This site on S-ribosylhomocysteine lyase from Clostridium botulinum posed a mixed chemical problem. A binder had to accommodate a greasy N-terminal methionine, several acidic side chains and exposed backbone groups that give up water reluctantly. All structures and binding effects here were model predictions, and experiments might show otherwise.

Target sequence: MINLEKAGWNCEDVGNIDHRNVKAPYIRMINYNEGENGDVVFSYDLRLTQPNSRYMDTKVLHSLEHFMLVGFQKYFDKKFVSVSPMGCQTGFYLIIINEYNFEIISEKFKKVLEEILEADSVPLSTEITCGQANHHTLKEVKELVGEILKEEKNWKNVM

Starting binder, a 65-residue minibinder: SNLPPYEGLSDRELLRLMADKYKYTGMTPKEFVKAFADKEMPDLSDEDRNILYQNFHVYTKKHGV

Computed backbone of the complex, before any changes:
């Protein structure tokens, strides 16, 4: 069993939530699954815009996905599985193996966002590396990232 | 997890057993874990009781119990 509180999570925020009662941005644990050999896959809700109030434009969502893919692969290395946009366009699913400490996840998320602010271009944005190479934006992504970073102290506070 | 074994069950098997009992009680998850631990695992520390509660609460939300 996992000591979620010691790892920095409120267990009442894990699993299904009422999206009317949350305040974006936040980092939330959605669930976890233990494999037969003791590895644990963790799913995280990286909520960036307020549910039922604001959603990201598809260029913003797409470019932010590319930055997060490159950034989380770098900082989580072998633990990184995937990062994917939510269908509602308010956040991302982050999937990682054997890492569940809130401060570690929060620190690495912050580093990824800070690198976006310093970026000159969207990574993997060619016709070879991307299915829609021209469907990107840097300026609007940096504006959103700046808003998210201002709320860092509140990323733990889901509700 | 450092919880003592309960009746030779794995952690998942224990949580499933608890959920099967819980769904007929009308209790909150917190009330149920206290009652279950008091009766079935009376030697659990306060820390281990809280760990059991956290994992049971997550289990009930995941499985719609």
């Amino acid at each position: 069993m996992i000591n979620l509180e010691k790892a920095g999570w409120n267990c009442e925020d894990v699993g299904n939530i009422d999206h009317r009662n949350v305040k974006a941005p936040y980092i939330r644990m959605i669930n976890y699954n233990e494999g037969e050999n003791g590895d644990v896959v963790f799913s995280y809700d990286l909520r960036l815009t307020q549910p039922n109030s604001r959603y990201m434009d598809t260029k913003v969502l797409h470019s932010l996905e590319h930055f997060m893919l490159v950034g989380f692969q770098k900082y989580f290395d072998k633990k990184f599985v995937s990062v994917s946009p939510m269908g509602c366009q308010t956040g991302f699913y982050l999937i990682i193996i054997n890492e569940y400490n809130f401060e570690i996840i929060s620190e690495k998320f912050k580093k990824v966002l800070e690198e976006i602010l310093e970026a000159d271009s969207v990574p993997l944005s060619t016709e070879i590396t991307c299915g829609q190479a021209n469907h990107h934006t840097l300026k609007e992504v940096k504006e959103l990232v700046g808003e998210i970073l201002k709320e860092e102290k509140n990323w733990k506070n889901v509700m | 997890s450092n919880l003592p074994p309960y009746e030779g069950l794995s952690d998942r098997e224990l949580l499933r057993l608890m959920a099967d009992k819980y769904k007929y009680t009308g209790m909150t998850p917190k009330e149920f874990v206290k009652a279950f631990a008091d009766k079935e695992m009376p030697d659990l520390s306060d820390e281990d009781r809280n760990i059991l509660y956290q994992n049971f609460h997550v289990y009930t939300k995941k499985h719609g119990v």

The binder's opening loop and first and third helices gathered around target M1, and the third helix continued past target C11 toward N16 and Y32. Each trial modified the baseline, the best design up to then. Edits always refer to binder residues.

## Trial 1: D11→W/Q54→N

In the first helix, D11 lay against target M1 and hydrogen-bonded to its backbone. In the third, Q54 bonded to the backbone of target L4 and E5. Predicted binding was greatly reduced, and no reliable pose emerged. Tryptophan may have crowded the methionine, but the edits were not tested separately.

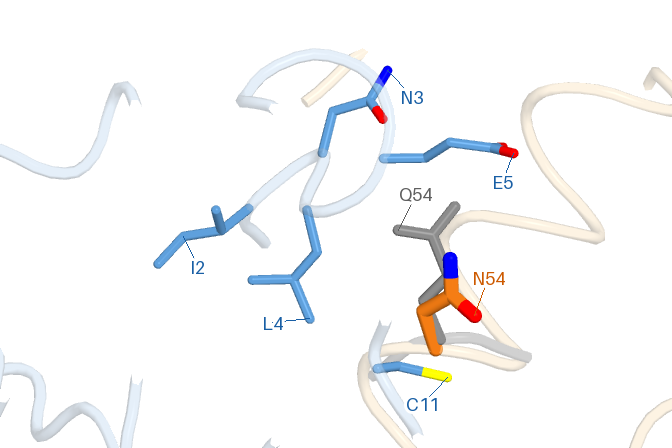
Q54→N beside target I2, N3, L4, E5 and C11, with the old side chain gray, the new one orange and target residues blue. Dashes in these pictures mark polar contacts in a single prediction; the description keeps to bonds found in a majority of the models.

## Trial 2: S1→D/L52→F

Terminal S1 touched and hydrogen-bonded to target M1, which third-helix L52 also contacted. Predicted affinity decreased. D1 kept only the bond between backbones, while F52 still met the methionine. The lost serine contacts or a poorly fitting ring could have been responsible.

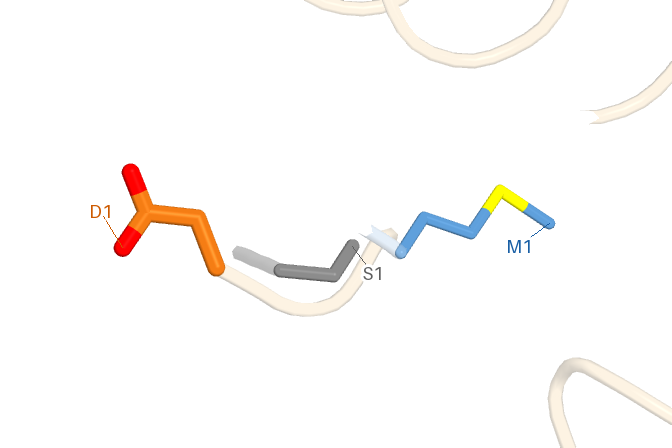
S1→D beside target M1.

## Trial 3: L15→E/L52→E/Q54→L

First-helix L15 joined L52 against target M1, while Q54 bonded to nearby target backbone. The combination was computed to be highly unfavorable, leaving no trustworthy pose. Carboxylates are costly to strip of water and probably made poor neighbors for methionine, though Q54→L may have contributed.

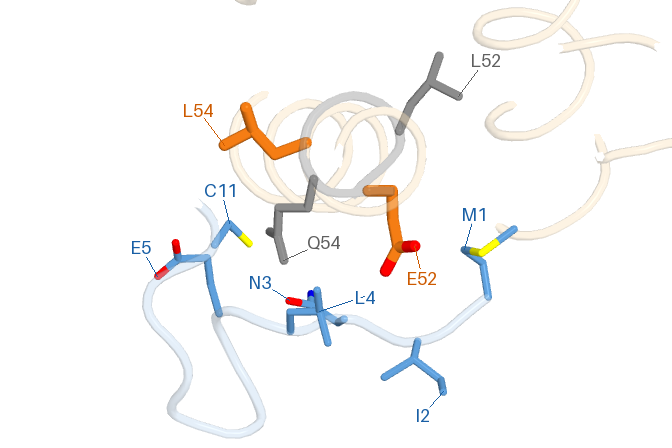
Q54→L and L52→E with target M1 through E5 and C11.

## Trial 4: I51→E

I51, in the third helix, rested on target N3. Replacing it reduced predicted binding. E51 touched target M1 and N3, and binder E47 gained a salt bridge to target K6, but binder S1 lost a bond to the M1 backbone. Charge so near the methionine probably cost more than the bridge returned.

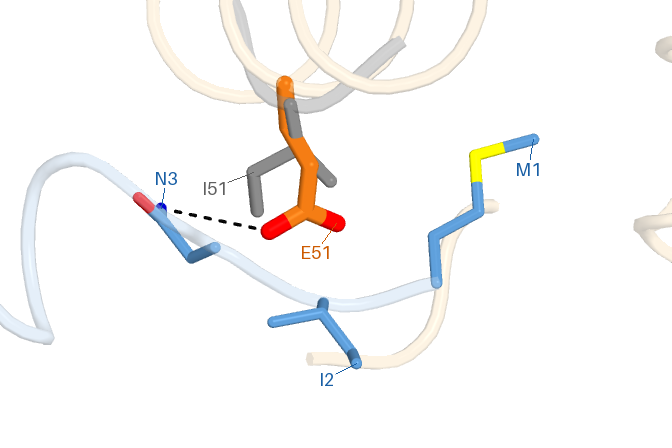
I51→E with target M1, I2 and N3.

## Trial 5: L3→A/N50→Q

Loop residue L3 leaned on target M1, and third-helix N50 hydrogen-bonded to target E5. The pair was computed to be unfavorable. Q50 preserved that bond, whereas A3 made no lasting contact, suggesting that alanine left the methionine less well covered.

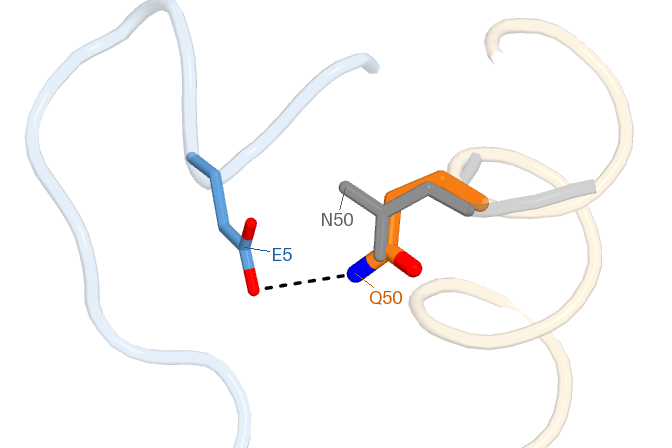
N50→Q beside target E5.

## Trial 6: Y53→M/Q54→W/V58→M

Along the third helix, Y53 and Q54 touched target C11, Q54 also bonded to target backbone, and V58 met target V14 and Y32. Predicted affinity fell. M58 reached further, adding target L4, M29 and N31, and W54 lay on target C11 and E12. However, M53 lost contact and several backbone hydrogen bonds disappeared, so the bulk may have shifted the helix.

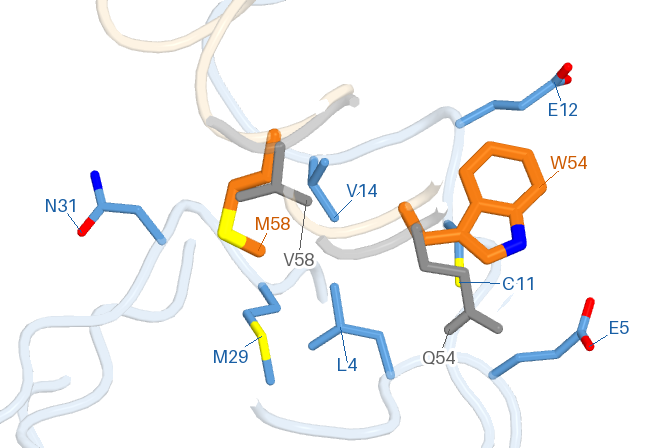
V58→M and Q54→W among target L4, E5, C11, E12, V14, M29 and N31.

## Trial 7: L3→F

This edit exchanged the loop leucine touching target M1 for an aromatic ring. Predicted binding was essentially unchanged, and the baseline stayed. F3 also contacted the methionine, so either large nonpolar side chain seemed adequate.

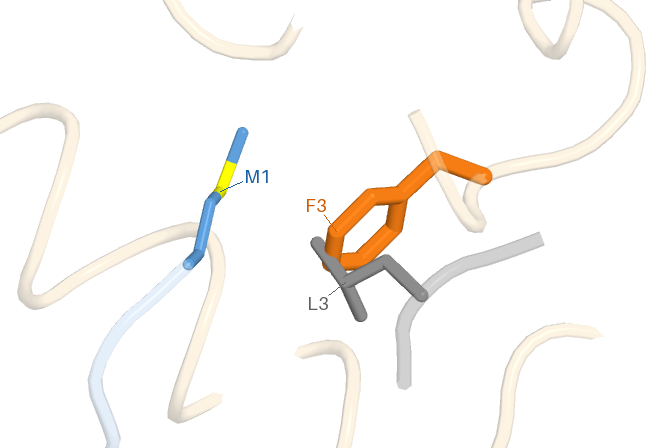
L3→F beside target M1, with the old binder superimposed on the new pose.

## Trial 8: N2→K

N2, in the opening loop, had no persistent target partner. The computed effect was negligible, and the edit was not kept. Lysine found no partner either, consistent with a position facing solvent.

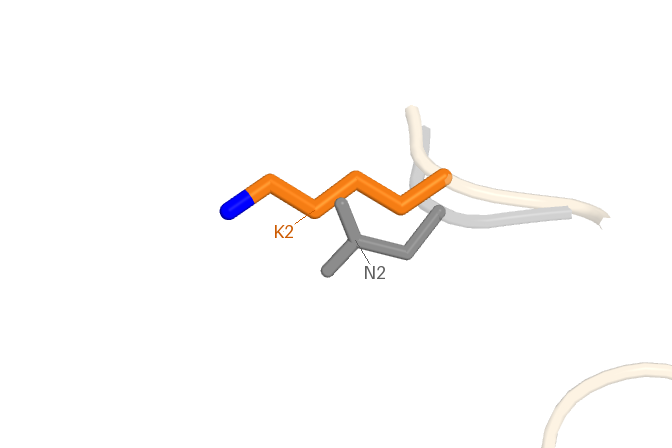
N2→K, with no target residue near enough to draw.

## Trial 9: H57→I

Third-helix H57 lay across target C11 and E12. Predicted affinity held about level, leaving the baseline in place. I57 only grazed target C11, which suggested that the histidine's contacts had contributed little.

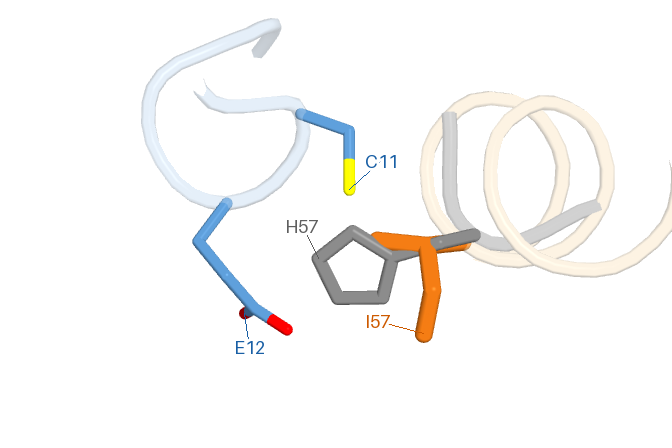
H57→I with target C11 and E12.

## Trial 10: L14→N/N50→F

First-helix L14 only brushed target M1, while N50 hydrogen-bonded to target E5. Predicted binding dropped sharply. N14 had no steady partner, and F50 sat against the glutamate without bonding to it. Covering a charge with a ring may have hurt, as may removing a leucine that supported the binder's fold.

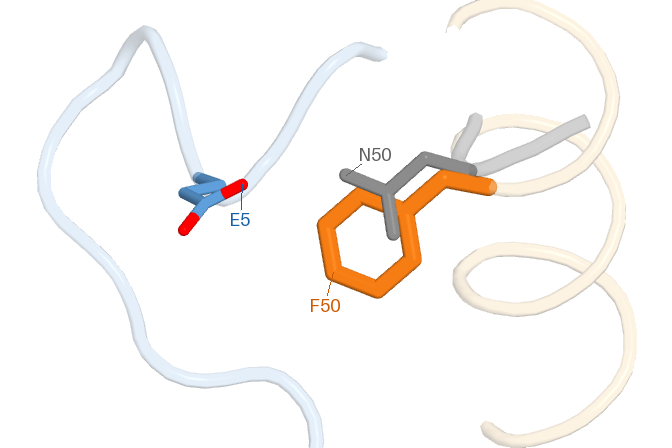
N50→F beside target E5.

## Trial 11: K62→D

Near the third helix's end, K62 hydrogen-bonded to target N33 and the backbone of target Y32. Predicted binding was improved, and this became the baseline. D62 switched partners, touching target G15 and hydrogen-bonding to target N16, including its backbone. A short carboxylate suits an exposed backbone NH, which plausibly explained the gain.

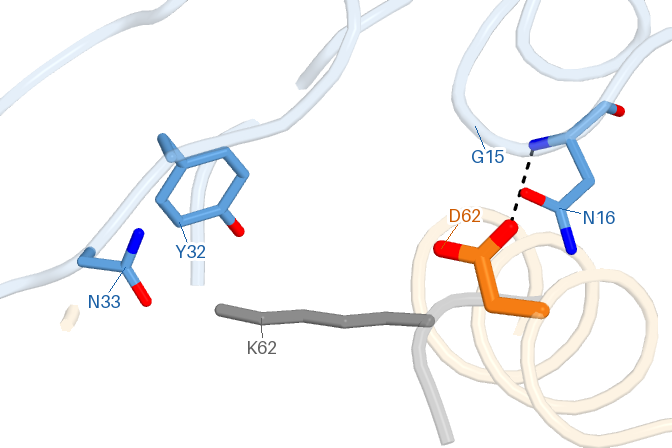
K62→D with target G15, N16, Y32 and N33.

## Trial 12: R12→K/H57→F

First-helix R12 had no stable contact, and H57 by now both touched and hydrogen-bonded to target E12. Predicted affinity increased, and both edits were carried forward. K12 bonded to target N33, the partner that position 62 had given up, while F57 covered target C11 and E12. Either could have supplied the benefit.

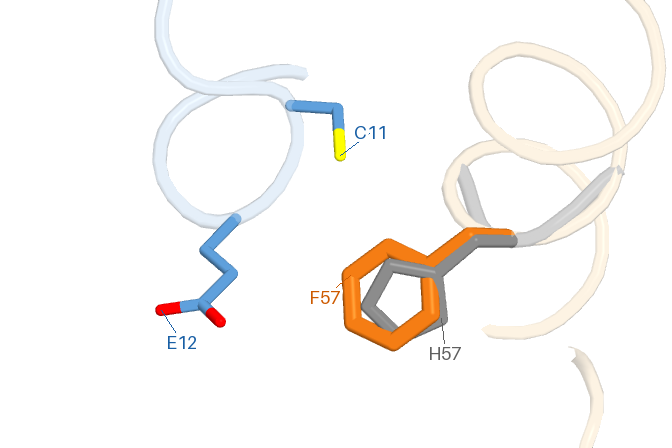
H57→F with target C11 and E12.

## Trial 13: L3→F/A37→V/H63→Y

L3 contacted target M1, whereas A37 in the second helix and H63 in the third had no regular target partners. This set was computed to be unfavorable. F3 still met the methionine, and V37 and Y63 gained no partners, so the contacts did not explain the loss.

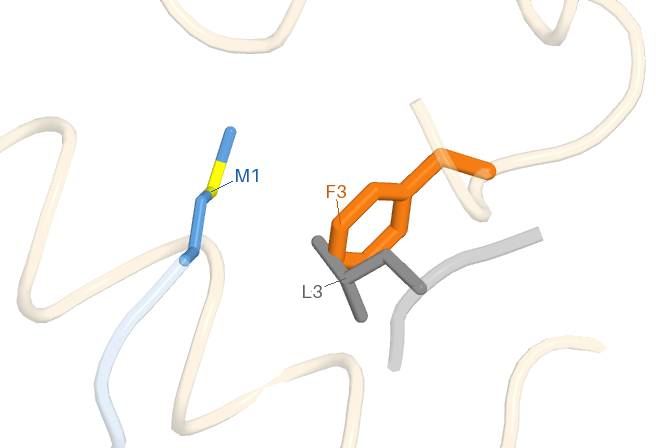
L3→F beside target M1, with the old binder overlaid on the new pose.

## Trial 14: N2→K/L3→F/Y24→D

N2 now skimmed target M1, L3 rested on it, and loop residue Y24 had no lasting target contact. Predicted binding improved, and all three edits entered the baseline. Only F3 held a contact, again with the methionine, leaving the gain unexplained. N2→K and L3→F had each been neutral on the starting design, but Y24→D was never tested alone and could not be credited.

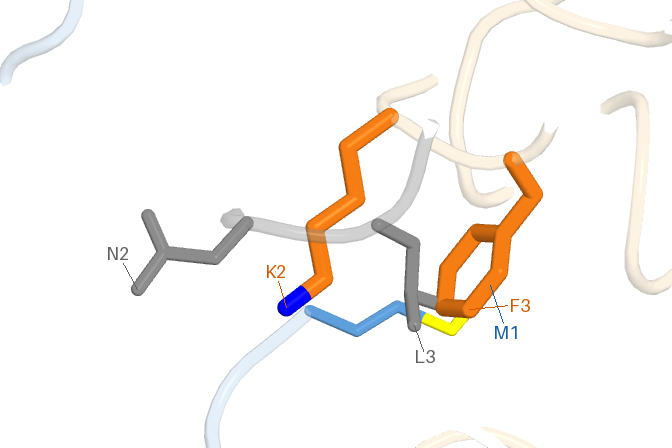
L3→F and N2→K near target M1, with the old binder aligned to the new pose.

## Trial 15: N55→D

Third-helix N55 touched target M1 and hydrogen-bonded to target Y32 and the backbone of target I2. Predicted affinity decreased steeply. D55 kept the M1 and Y32 contacts but lost the backbone bond. Aspartate has nearly asparagine's shape without its NH2 donor, so it probably left a backbone carbonyl unsatisfied while bringing charge into a sheltered spot.

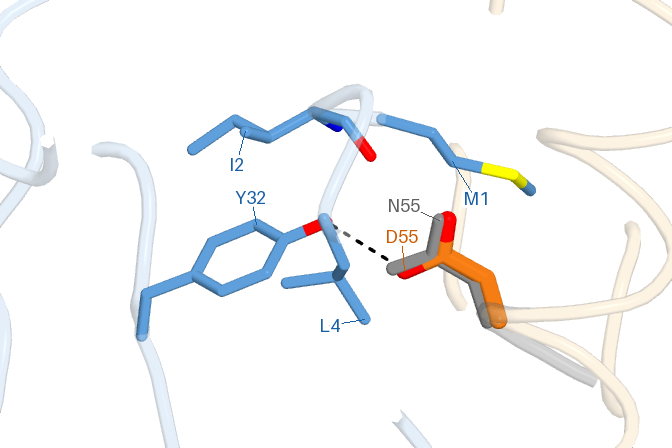
N55→D among target M1, I2, L4 and Y32.

## Trial 16: Q54→S

Q54 hydrogen-bonded to target N3 and the backbone of target L4 and E5, and also touched target C11. Predicted binding was about the same, so glutamine stayed. S54 retained only the C11 contact, while binder N50 and K61 gained bonds to target E5 and the C11 backbone, respectively. These may have compensated, or the glutamine's bonds mattered less than they appeared to.

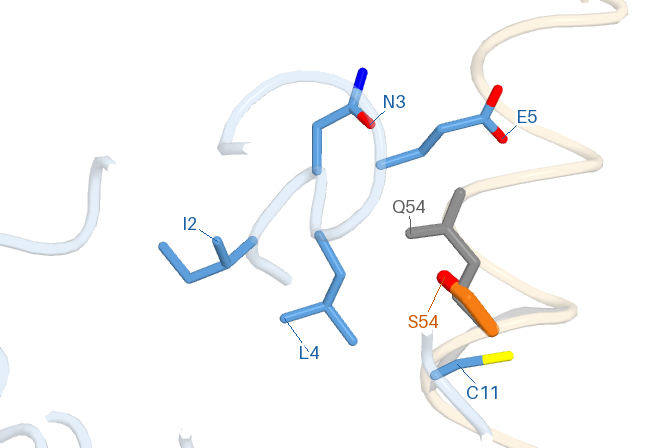
Q54→S with target I2, N3, L4, E5 and C11.

## Trial 17: D62→Q

D62 hydrogen-bonded to the backbone of target N16. The edit was computed to be strongly unfavorable. Q62 merely brushed target N31 and Y32, and binder K12 and E47 lost their polar links to the target. Like the original lysine, glutamine probably lacked the short reach and negative charge that suited this loop.

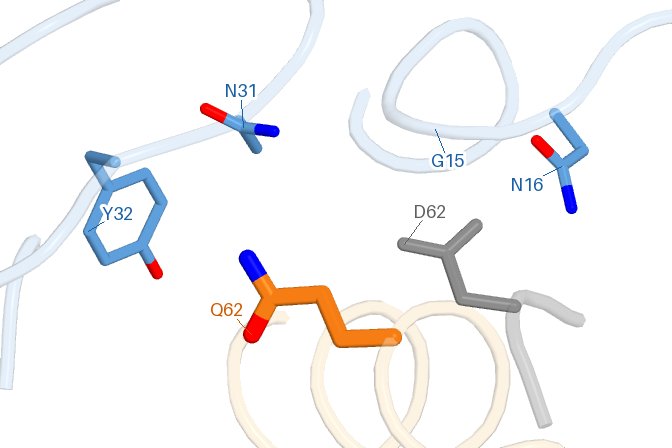
D62→Q with target G15, N16, N31 and Y32.

## What the predictions favored

The best design came from trial 14 and carried N2→K/L3→F/R12→K/Y24→D/H57→F/K62→D. Its modelled interface was confident, and its predicted binding was far better than the start's.

Final binder: SKFPPYEGLSDKELLRLMADKYKDTGMTPKEFVKAFADKEMPDLSDEDRNILYQNFFVYTKDHGV

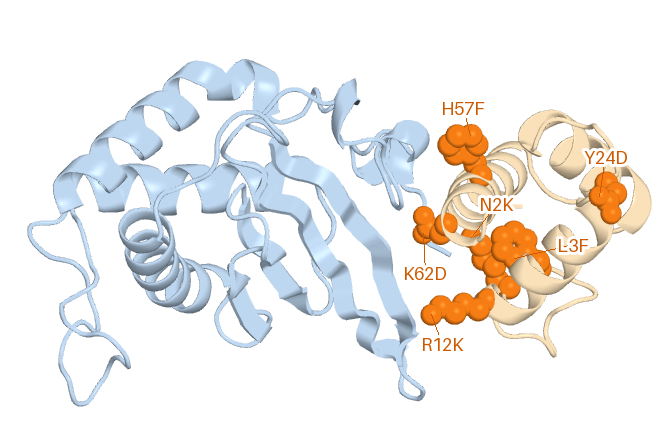
The whole final complex, with the target pale blue, the binder pale orange and side chains differing from the start as orange spheres.

The predictions favored a nonpolar surround for target M1, built from leucine or phenylalanine at binder position 3 and aliphatic side chains at 15, 51 and 52, with D11 bonding to the methionine's backbone. The clearest polar preferences were asparagine at 55, for the target I2 backbone, and aspartate at 62, for the target N16 backbone.

Between those anchors, binder F57 and V58 covered target C11, E12 and V14, and binder K61 bonded to the adjoining backbone. Lysine at 12, reaching target N33, was favored together with F57. Position 54 tolerated serine, and 57 tolerated isoleucine.

The changes to avoid, by these predictions, were acids at 51 or 55 and longer side chains such as lysine or glutamine at 62. Combined edits also cautioned, less firmly, against acids at 15 and 52, alanine at 3 and bulky aromatics at 11, 50 or 54.